# Reading a nanobody interface on the acid stress chaperone HdeA

The surface that this nanobody covers on HdeA, a bacterial acid stress chaperone, is built from helices and neighbouring loops. Nonpolar side chains lie there among acidic and basic ones.

Target sequence: MKYLIMLLSLAALSLPAAAADQNSADEMEIFTDNAENCIHFAGEWDVSLPADQKKDIKKALDETCPPAKEQQKVLREKYRNDPDMLAKINEFDLGQ

Starting nanobody (VHH): QVQLQESGGGLVQAGGSLRLSCAASGRTSSIQNMGWYRQAPGKEREFVATINRGGSTNYADSVKGRFTISRDNAKNTVYLQMNSLKPEDTAVYYCAATTIEFDDGGITATFEDYWGQGTQVTVSS

This is the structural model for those sequences.
Amino acid sequence: MKYLIMLLSLAALSLPAAAADQNSADEMEIFTDNAENCIHFAGEWDVSLPADQKKDIKKALDETCPPAKEQQKVLREKYRNDPDMLAKINEFDLGQ
Amino acid sequence: QVQLQESGGGLVQAGGSLRLSCAASGRTSSIQNMGWYRQAPGKEREFVATINRGGSTNYADSVKGRFTISRDNAKNTVYLQMNSLKPEDTAVYYCAATTIEFDDGGITATFEDYWGQGTQVTVSS
Repeated sequence: MKYLIMLLSLAALSLPAAAADQNSADEMEIFTDNAENCIHFAGEWDVSLPADQKKDIKKALDETCPPAKEQQKVLREKYRNDPDMLAKINEFDLGQ
Repeated sequence: QVQLQESGGGLVQAGGSLRLSCAASGRTSSIQNMGWYRQAPGKEREFVATINRGGSTNYADSVKGRFTISRDNAKNTVYLQMNSLKPEDTAVYYCAATTIEFDDGGITATFEDYWGQGTQVTVSS
């Protein structure tokens, strides 16, 4: 039964729940990494640091904070009816 | 756009205590870090203590165990509790804050540093 085997193969490839779970884990990991780095580098800033250290911190902030803030906005909307996910997303205070 | 006002300085005997306050006003929601710095006569300004938005603190070695920084986010106020004061703690104490704002149309952070006018602390023998 060639068509039955192909249908089973297509059904296995068409398991959107498993793919959606995997995509959700990936996007949360990317967001969490950016958010943790954003908070870390923001906390390293000190008014008295030398200009070259301030420049390095600013570069790290520019690479992590804008992506994290945008990802947080998107994830809050995606999971607006999921209190457990919202708690994880809102754990990070990225400012305005 | 941020204004800082220190208070609580004064004259105290060695071994005594003082509590400094720094009230922030203006665009305070962008404040990421606040801290205390001091300048003794004839010396450069030196770091004393900082506290970030998440509440993590850092201290100069010369004040560890004697000074405590804390923050009241509802009042936008930072405190420096100074115990076991020594004559070498005599200085003008400055509050400082850093704001971080991101360009809504771009992807870059803008930092602004703000300083208070200072409050004198004098520790007599």

Residues are numbered sequentially along each chain, without an antibody numbering scheme. Every structure here is predicted, and every outcome comes from comparing computed interfaces, with nothing measured. Each trial makes one or more substitutions in the parent, the best design so far.

## Trial 1

What happens with p.Thr108His + p.Ala109His, two neighbouring substitutions in the binder's third complementarity-determining region (CDR3)? The modelled interface deteriorates, and the starting design remains the parent. Two small side chains become bulkier, polar rings. Neither design can be placed reliably on HdeA, so there are no trustworthy contacts to explain the result.

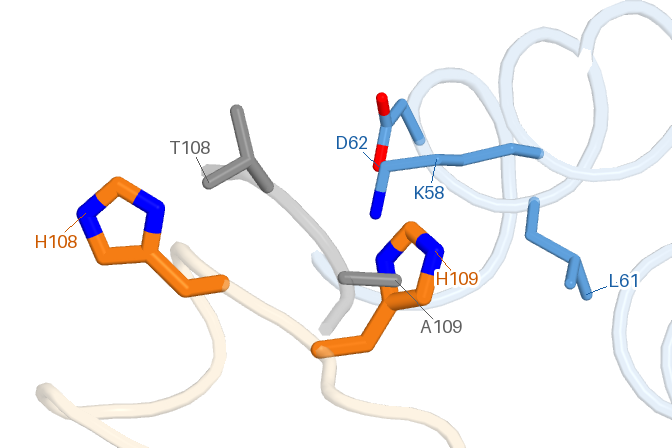
The p.Thr108His + p.Ala109His substitutions with target Lys58, Leu61 and Asp62, showing old side chains in gray, new ones in orange and target residues in blue. Throughout, dashed lines are the polar contacts of just the one model drawn; only those that persist from model to model count as bonds in the text.

## Trial 2

How does p.Phe102Asp fare in CDR3? It makes the modelled interface deteriorate. Trading an aromatic ring for a short acid removes nonpolar surface, which may matter, but the binder's position is uncertain both before and after.

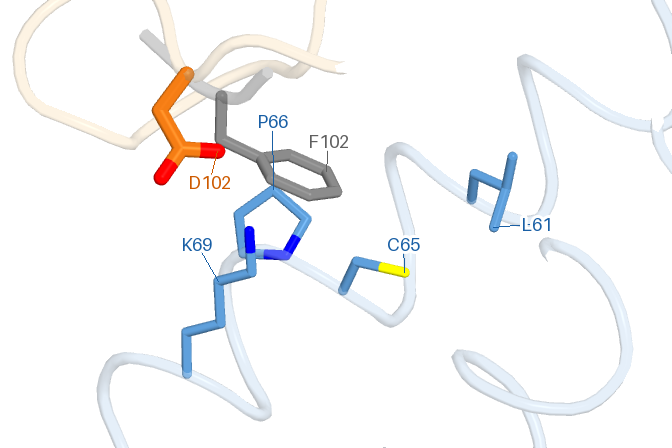
The p.Phe102Asp substitution with target Leu61, Cys65, Pro66 and Lys69.

## Trial 3

What about the opposite kind of exchange, polar to nonpolar, with p.Asn33Leu in CDR1? Again the modelled interface deteriorates. Leucine is close to asparagine in size but lacks its hydrogen-bonding amide. With neither design docking clearly, no lost partner can be identified.

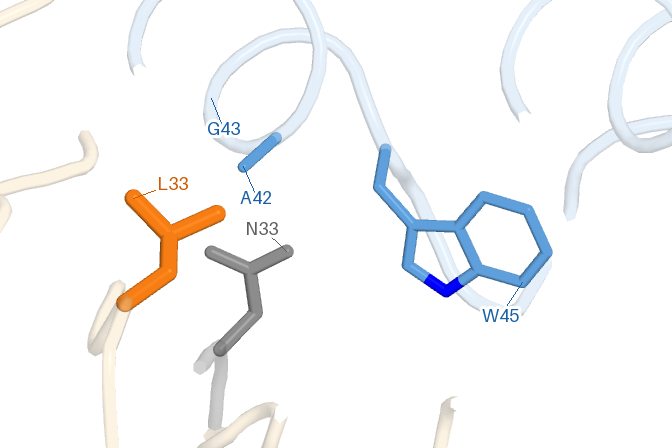
The p.Asn33Leu substitution with target Ala42, Gly43 and Trp45.

## Trial 4

Does p.Thr98Ile, near the start of CDR3, make a difference? It does: the modelled interface deteriorates. Isoleucine keeps threonine's branched shape but replaces its hydroxyl with a larger hydrocarbon group. Both placements are too doubtful to tell whether size or polarity is responsible.

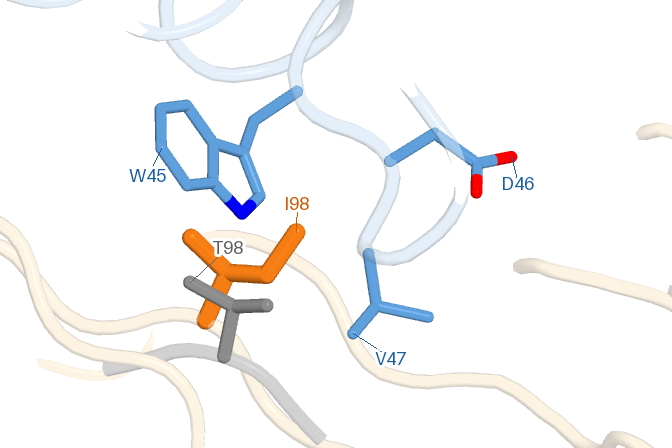
The p.Thr98Ile substitution with target Trp45, Asp46 and Val47.

## Trial 5

What follows from p.Arg53Ser + p.Phe102Leu + p.Ile107Val, spanning CDR2 and CDR3? The result is a poorer modelled interface. All three side chains shrink, and a positive charge and an aromatic ring disappear. There is still no dependable binding geometry, and the three effects cannot be separated.

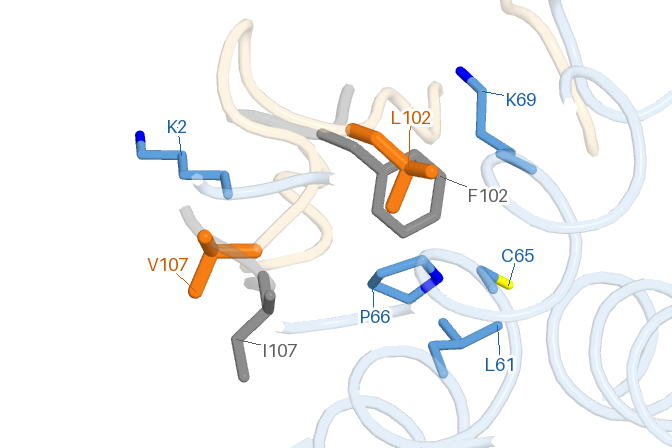
The p.Phe102Leu + p.Ile107Val substitutions with target Leu61, Cys65, Pro66 and Lys69.

## Trial 6

And if p.Asp113Leu removes a negative charge near the end of CDR3? The modelled interface deteriorates, so the parent is still the starting design. Leucine cannot form the salt bridges open to aspartate, although the unsettled docking leaves the cause unknown.

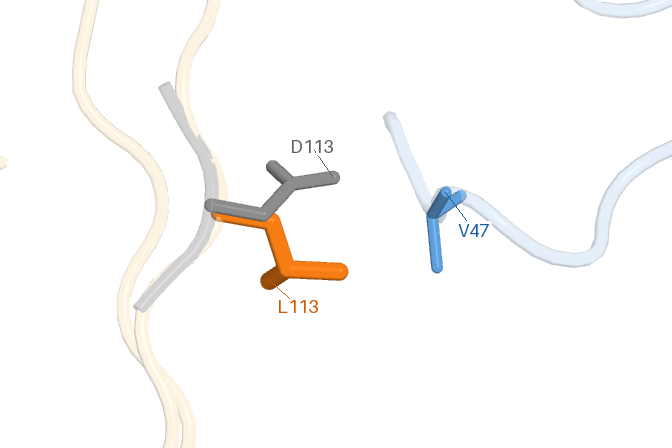
The p.Asp113Leu substitution with target Val47, the old binder laid onto the new pose.

## Trial 7

What do two aliphatic exchanges in CDR3, p.Ile100Leu + p.Ala109Val, do? The modelled interface improves, and this design becomes the parent.

For the first time the nanobody takes a well-defined position. Its Val109 rests against target Leu61 and Pro66, while its backbone forms hydrogen bonds with target Lys58 and Asp62. Binder Leu100 only grazes target Ala42. Valine's two extra methyl groups plausibly fill a nonpolar spot on the helix and steady the loop. Since the substitutions arrive together, however, leucine may also contribute by changing the loop's shape.

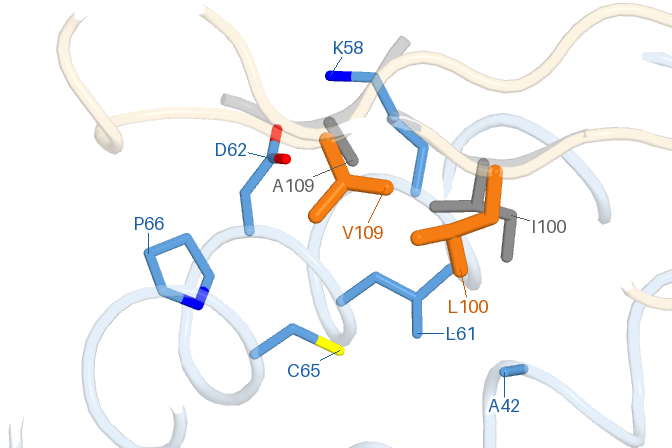
The p.Ile100Leu + p.Ala109Val substitutions with target Ala42, Lys58, Leu61, Asp62 and Pro66.

## Trial 8

How does the same loop respond to p.Ile107Phe + p.Thr108Ser? The modelled interface holds about level, and the parent is kept. Binder Phe107 skims target Asp62 and Pro66 just as isoleucine does, and Ser108 retains threonine's contact with that aspartate. Binder Phe111 also gains a contact with target Ala42, to no evident benefit. Position 107 appears to lie at the rim, where a larger side chain finds little more to touch.

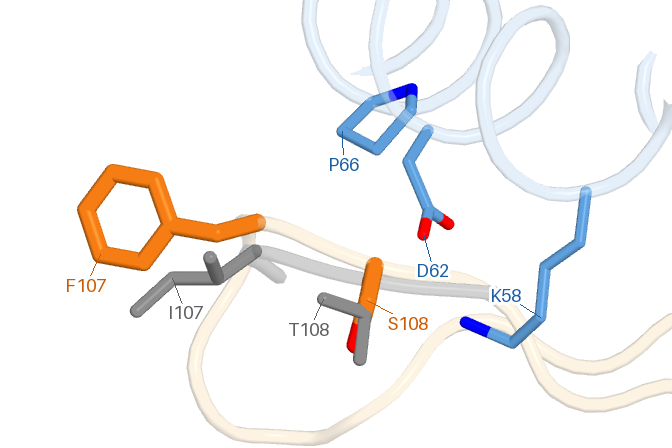
The p.Ile107Phe + p.Thr108Ser substitutions with target Lys58, Asp62 and Pro66.

## Trial 9

What comes of p.Gln32Lys + p.Asn33Gln + p.Val109Ala, which alters CDR1 and restores an alanine in CDR3? The modelled interface deteriorates sharply, and the binder loses its defined position.

In the parent, binder Gln32 brushes target Ala42, and binder Asn33 hydrogen-bonds to the backbone of target Ala42 and Trp45. Glutamine's extra methylene could push the amide out of register with those backbone partners. Alanine at 109, meanwhile, offers less surface to target Leu61 and Pro66. Any of the three substitutions may share in the loss.

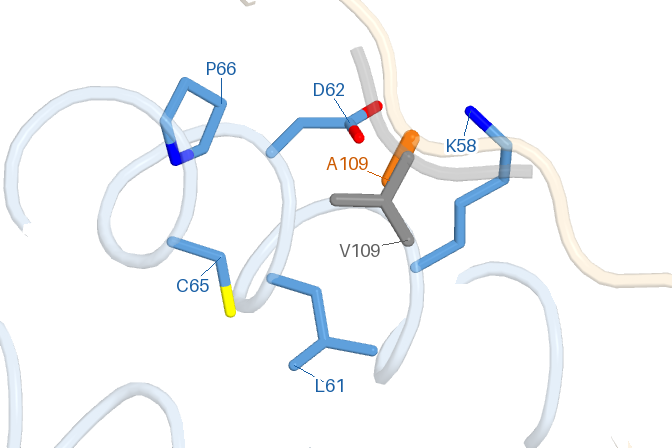
The p.Val109Ala substitution with target Lys58, Leu61, Asp62 and Pro66.

## Trial 10

Suppose CDR3 gains an acid in one place and gives one up in another, with p.Phe102Glu + p.Asp113Trp: what then? A large deterioration of the modelled interface follows, with no reliable docking.

The parent's Phe102 lies against target Cys65, Pro66 and Lys69. Its Asp113 forms a salt bridge with target Lys54, hydrogen-bonds to Trp45 and touches Val47. Glutamate is probably a poor replacement for the ring's broad nonpolar face, and tryptophan cannot pair with lysine through a salt bridge. Their separate costs are unknown.

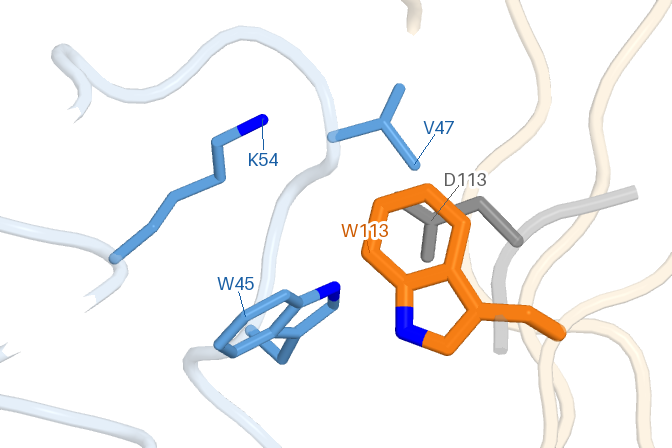
The p.Asp113Trp substitution with target Trp45, Val47 and Lys54.

## Trial 11

What is the effect of p.Arg53Gln alone, in CDR2? The modelled interface deteriorates. Binder Arg53 makes a salt bridge with Asp93, in a loop near the target's C terminus. Glutamine is polar but shorter and uncharged, and with it the placement becomes uncertain. This suggests that the charge pair helps orient the nanobody.

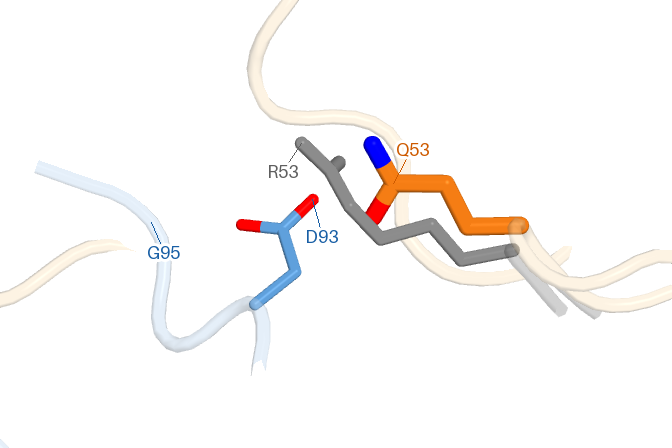
The p.Arg53Gln substitution with target Asp93 and Gly95.

## Trial 12

How do the two ends of CDR3 take p.Thr98Tyr + p.Asp113Pro? The modelled interface deteriorates severely, leaving no clear arrangement of the partners. In the parent, both positions engage target Trp45, Thr98 by packing and Asp113 by a hydrogen bond. Tyrosine may crowd that ring, while proline removes the charge facing target Lys54 and restricts the binder's backbone. Either or both could be responsible.

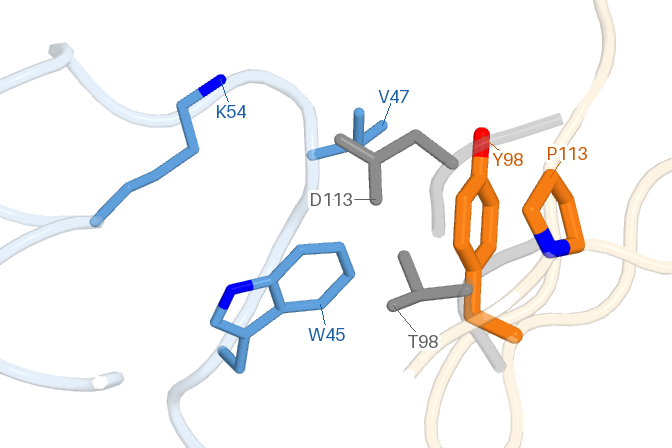
The p.Thr98Tyr + p.Asp113Pro substitutions with target Trp45, Val47 and Lys54.

## Trial 13

What if CDR3 gains nonpolar surface through p.Val109Trp + p.Asp113Ile? The modelled interface deteriorates, and the docking becomes ambiguous. Tryptophan may be too large for valine's place beside target Leu61 and Pro66. Isoleucine can reproduce neither aspartate's hydrogen bond to target Trp45 nor its salt bridge to Lys54. Added hydrophobicity generally helps only where its shape fits.

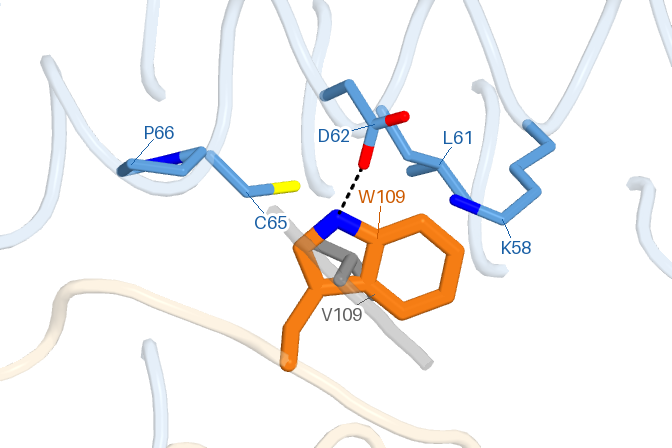
The p.Val109Trp substitution with target Lys58, Leu61, Asp62 and Pro66.

## Trial 14

What does p.Gln32Lys do in CDR1 without its companions from trial 9? The modelled interface deteriorates, though less than with all three. Binder Gln32 makes only glancing contact with target Ala42, so the contacts do not explain why lysine unsettles the whole placement. The larger loss in trial 9 suggests that at least one of the other two substitutions adds a cost.

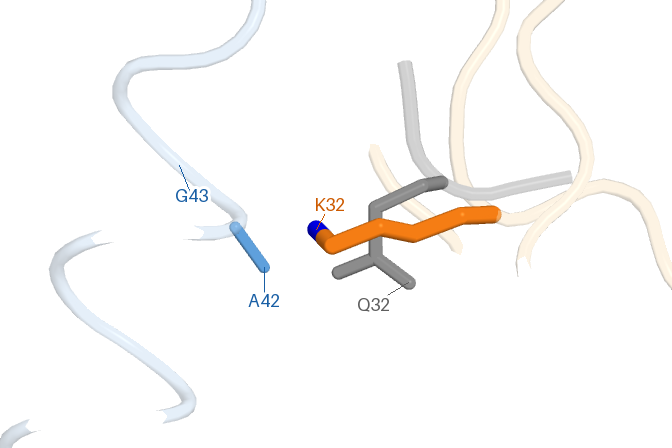
The p.Gln32Lys substitution with target Ala42 and Gly43.

## Trial 15

How does a modest enlargement of two CDR3 side chains, p.Ala96Val + p.Val109Met, turn out? The modelled interface deteriorates, and the trial 7 design remains the parent. Binder Ala96 already touches target Val47, and binder Val109 already meets target Leu61 and Pro66. The variant has no dependable position, perhaps because one or both sites lack room for more atoms.

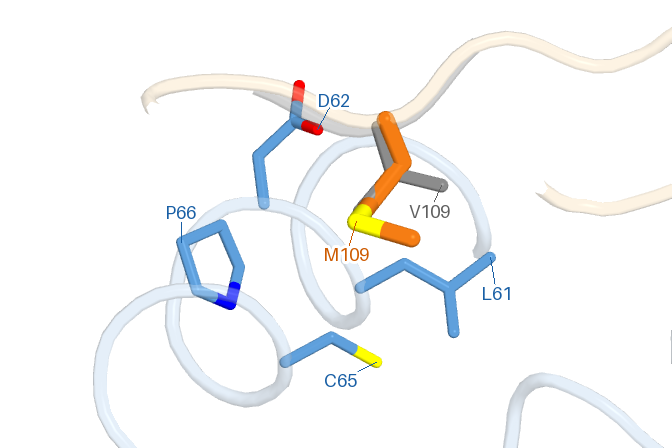
The p.Val109Met substitution with target Leu61, Asp62, Cys65 and Pro66.

## Trial 16

Does it matter if p.Ile107Thr brings a hydroxyl into CDR3? The modelled interface is essentially unchanged, so the parent stays. Threonine, like isoleucine, only skims target Asp62 and Pro66, consistent with a tolerant position at the rim. Binder Phe102 picks up target Gln96 and binder Phe111 picks up target Ala42, showing that added contacts need not mean a better design.

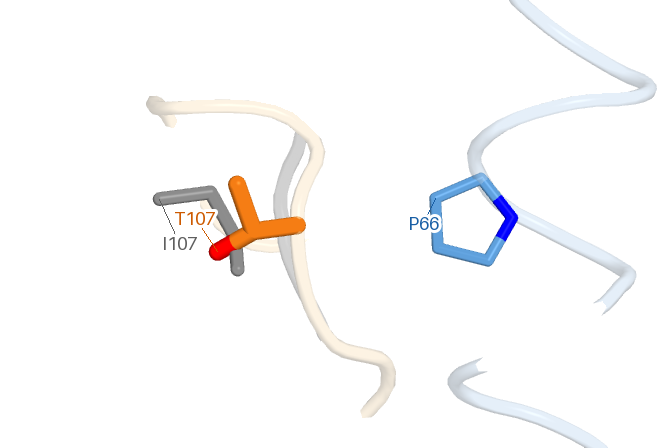
The p.Ile107Thr substitution with target Pro66.

## Trial 17

What happens when that substitution has company in CDR3, as p.Gly106Ala + p.Ile107Thr + p.Phe111Ile? The modelled interface improves greatly, and all three pass into the new parent.

Binder Phe111 lies against target Trp45 and Leu61, and Ile111 keeps both contacts while adding target Lys58. Nearby, binder Leu100 now reaches target Leu61, and binder Val109 packs against target Lys58. Binder positions 106 and 107 retain only their light contacts, both with target Pro66 and the latter also with Asp62.

A smaller, branched side chain at 111 may let the loop settle closer to the helix, and alanine at 106 may stiffen it. Because p.Ile107Thr alone changes little, the gain probably involves one or both of the others, but neither is tested separately.

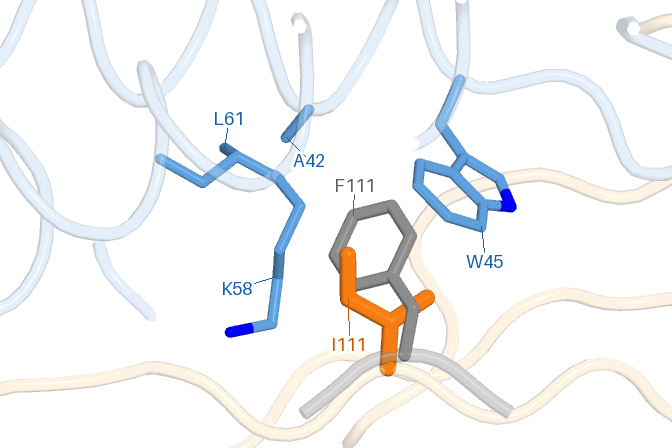
The p.Phe111Ile substitution with target Ala42, Trp45, Lys58 and Leu61.

## Trial 18

What if p.Asp104Gly removes a CDR3 side chain altogether? The modelled interface improves, and the substitution is carried forward.

Binder Asp104 just reaches target Lys73, whereas Gly104 lightly touches target Pro66, Pro67, Lys69 and Glu70. Binder Phe102 gains a contact with target Leu94, while binder Leu100 loses its contact with target Leu61. Glycine may permit a turn that follows the helix more closely, and losing the acid may ease repulsion from target Glu70. Since glycine's own contacts are slight, the benefit is plausibly indirect.

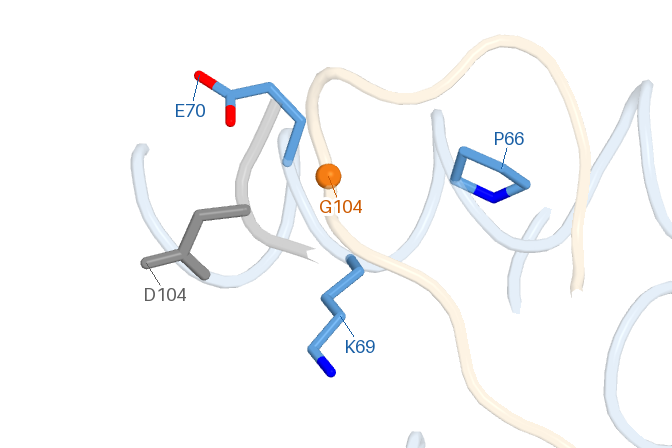
The p.Asp104Gly substitution with target Pro66, Lys69 and Glu70, the old binder laid onto the new pose.

## Trial 19

Does moving a side-chain branch with p.Ile111Leu alter anything in CDR3? The modelled interface stays much the same, and the parent is retained. In this parent, Ile111 contacts target Trp45 and Lys58. Leucine keeps both and also reaches target Leu61, while binder Thr98 gains a hydrogen bond to target Trp45. The site seems to accept either aliphatic shape.

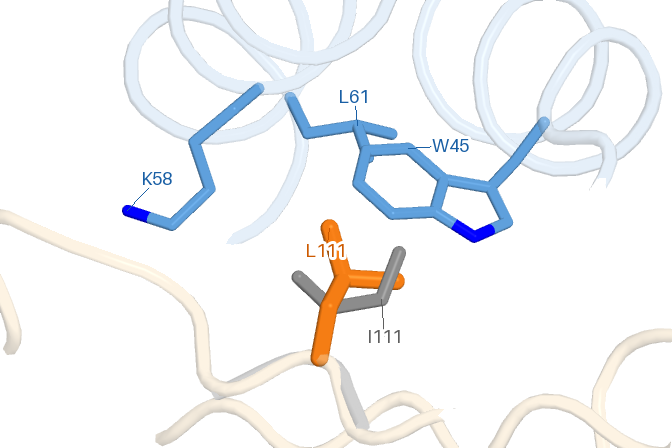
The p.Ile111Leu substitution with target Trp45, Lys58 and Leu61.

## What HdeA asks of a binder

The best design is that of trial 18, whose modelled interface is greatly improved over the start and confidently placed. It carries p.Ile100Leu + p.Asp104Gly + p.Gly106Ala + p.Ile107Thr + p.Ala109Val + p.Phe111Ile.

Final sequence: QVQLQESGGGLVQAGGSLRLSCAASGRTSSIQNMGWYRQAPGKEREFVATINRGGSTNYADSVKGRFTISRDNAKNTVYLQMNSLKPEDTAVYYCAATTLEFDGGATTVTIEDYWGQGTQVTVSS

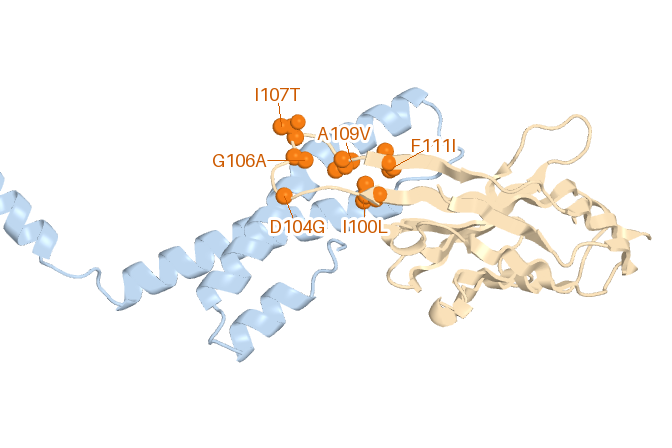
The whole final complex, with the target in pale blue, the binder in pale orange and side chains that differ from the start as orange spheres.

The predictions favor a CDR3 that lays well-sized nonpolar side chains along the target's helical surface from Lys58 to Lys69. In the binder, that means valine at 109 with its backbone hydrogen bonds, isoleucine or leucine at 111, and phenylalanine at 102. Glycine is preferred to aspartate at 104, while 107 tolerates varied chemistry. Leu100 and Ala106 belong to favored combinations, though their own contributions are unresolved.

The target's loop from Trp45 to Ser48 is met by small binder residues at 96 and 98 and by two framework aromatics. Binder Tyr37 hydrogen-bonds to target Asp46, and binder Trp115 rests on target Val47, though neither is varied here. Around this packing, the predictions favor keeping the binder's matched polar groups: Asn33 for the target backbone, Arg53 for target Asp93, and Asp113 for target Lys54 and Trp45.

The predictions disfavor designs that remove those polar partners, put an acid at binder position 102 or lysine at 32, or add bulk beyond Ala96, Thr98 and Val109, with the caution that several of these substitutions appear only in combination.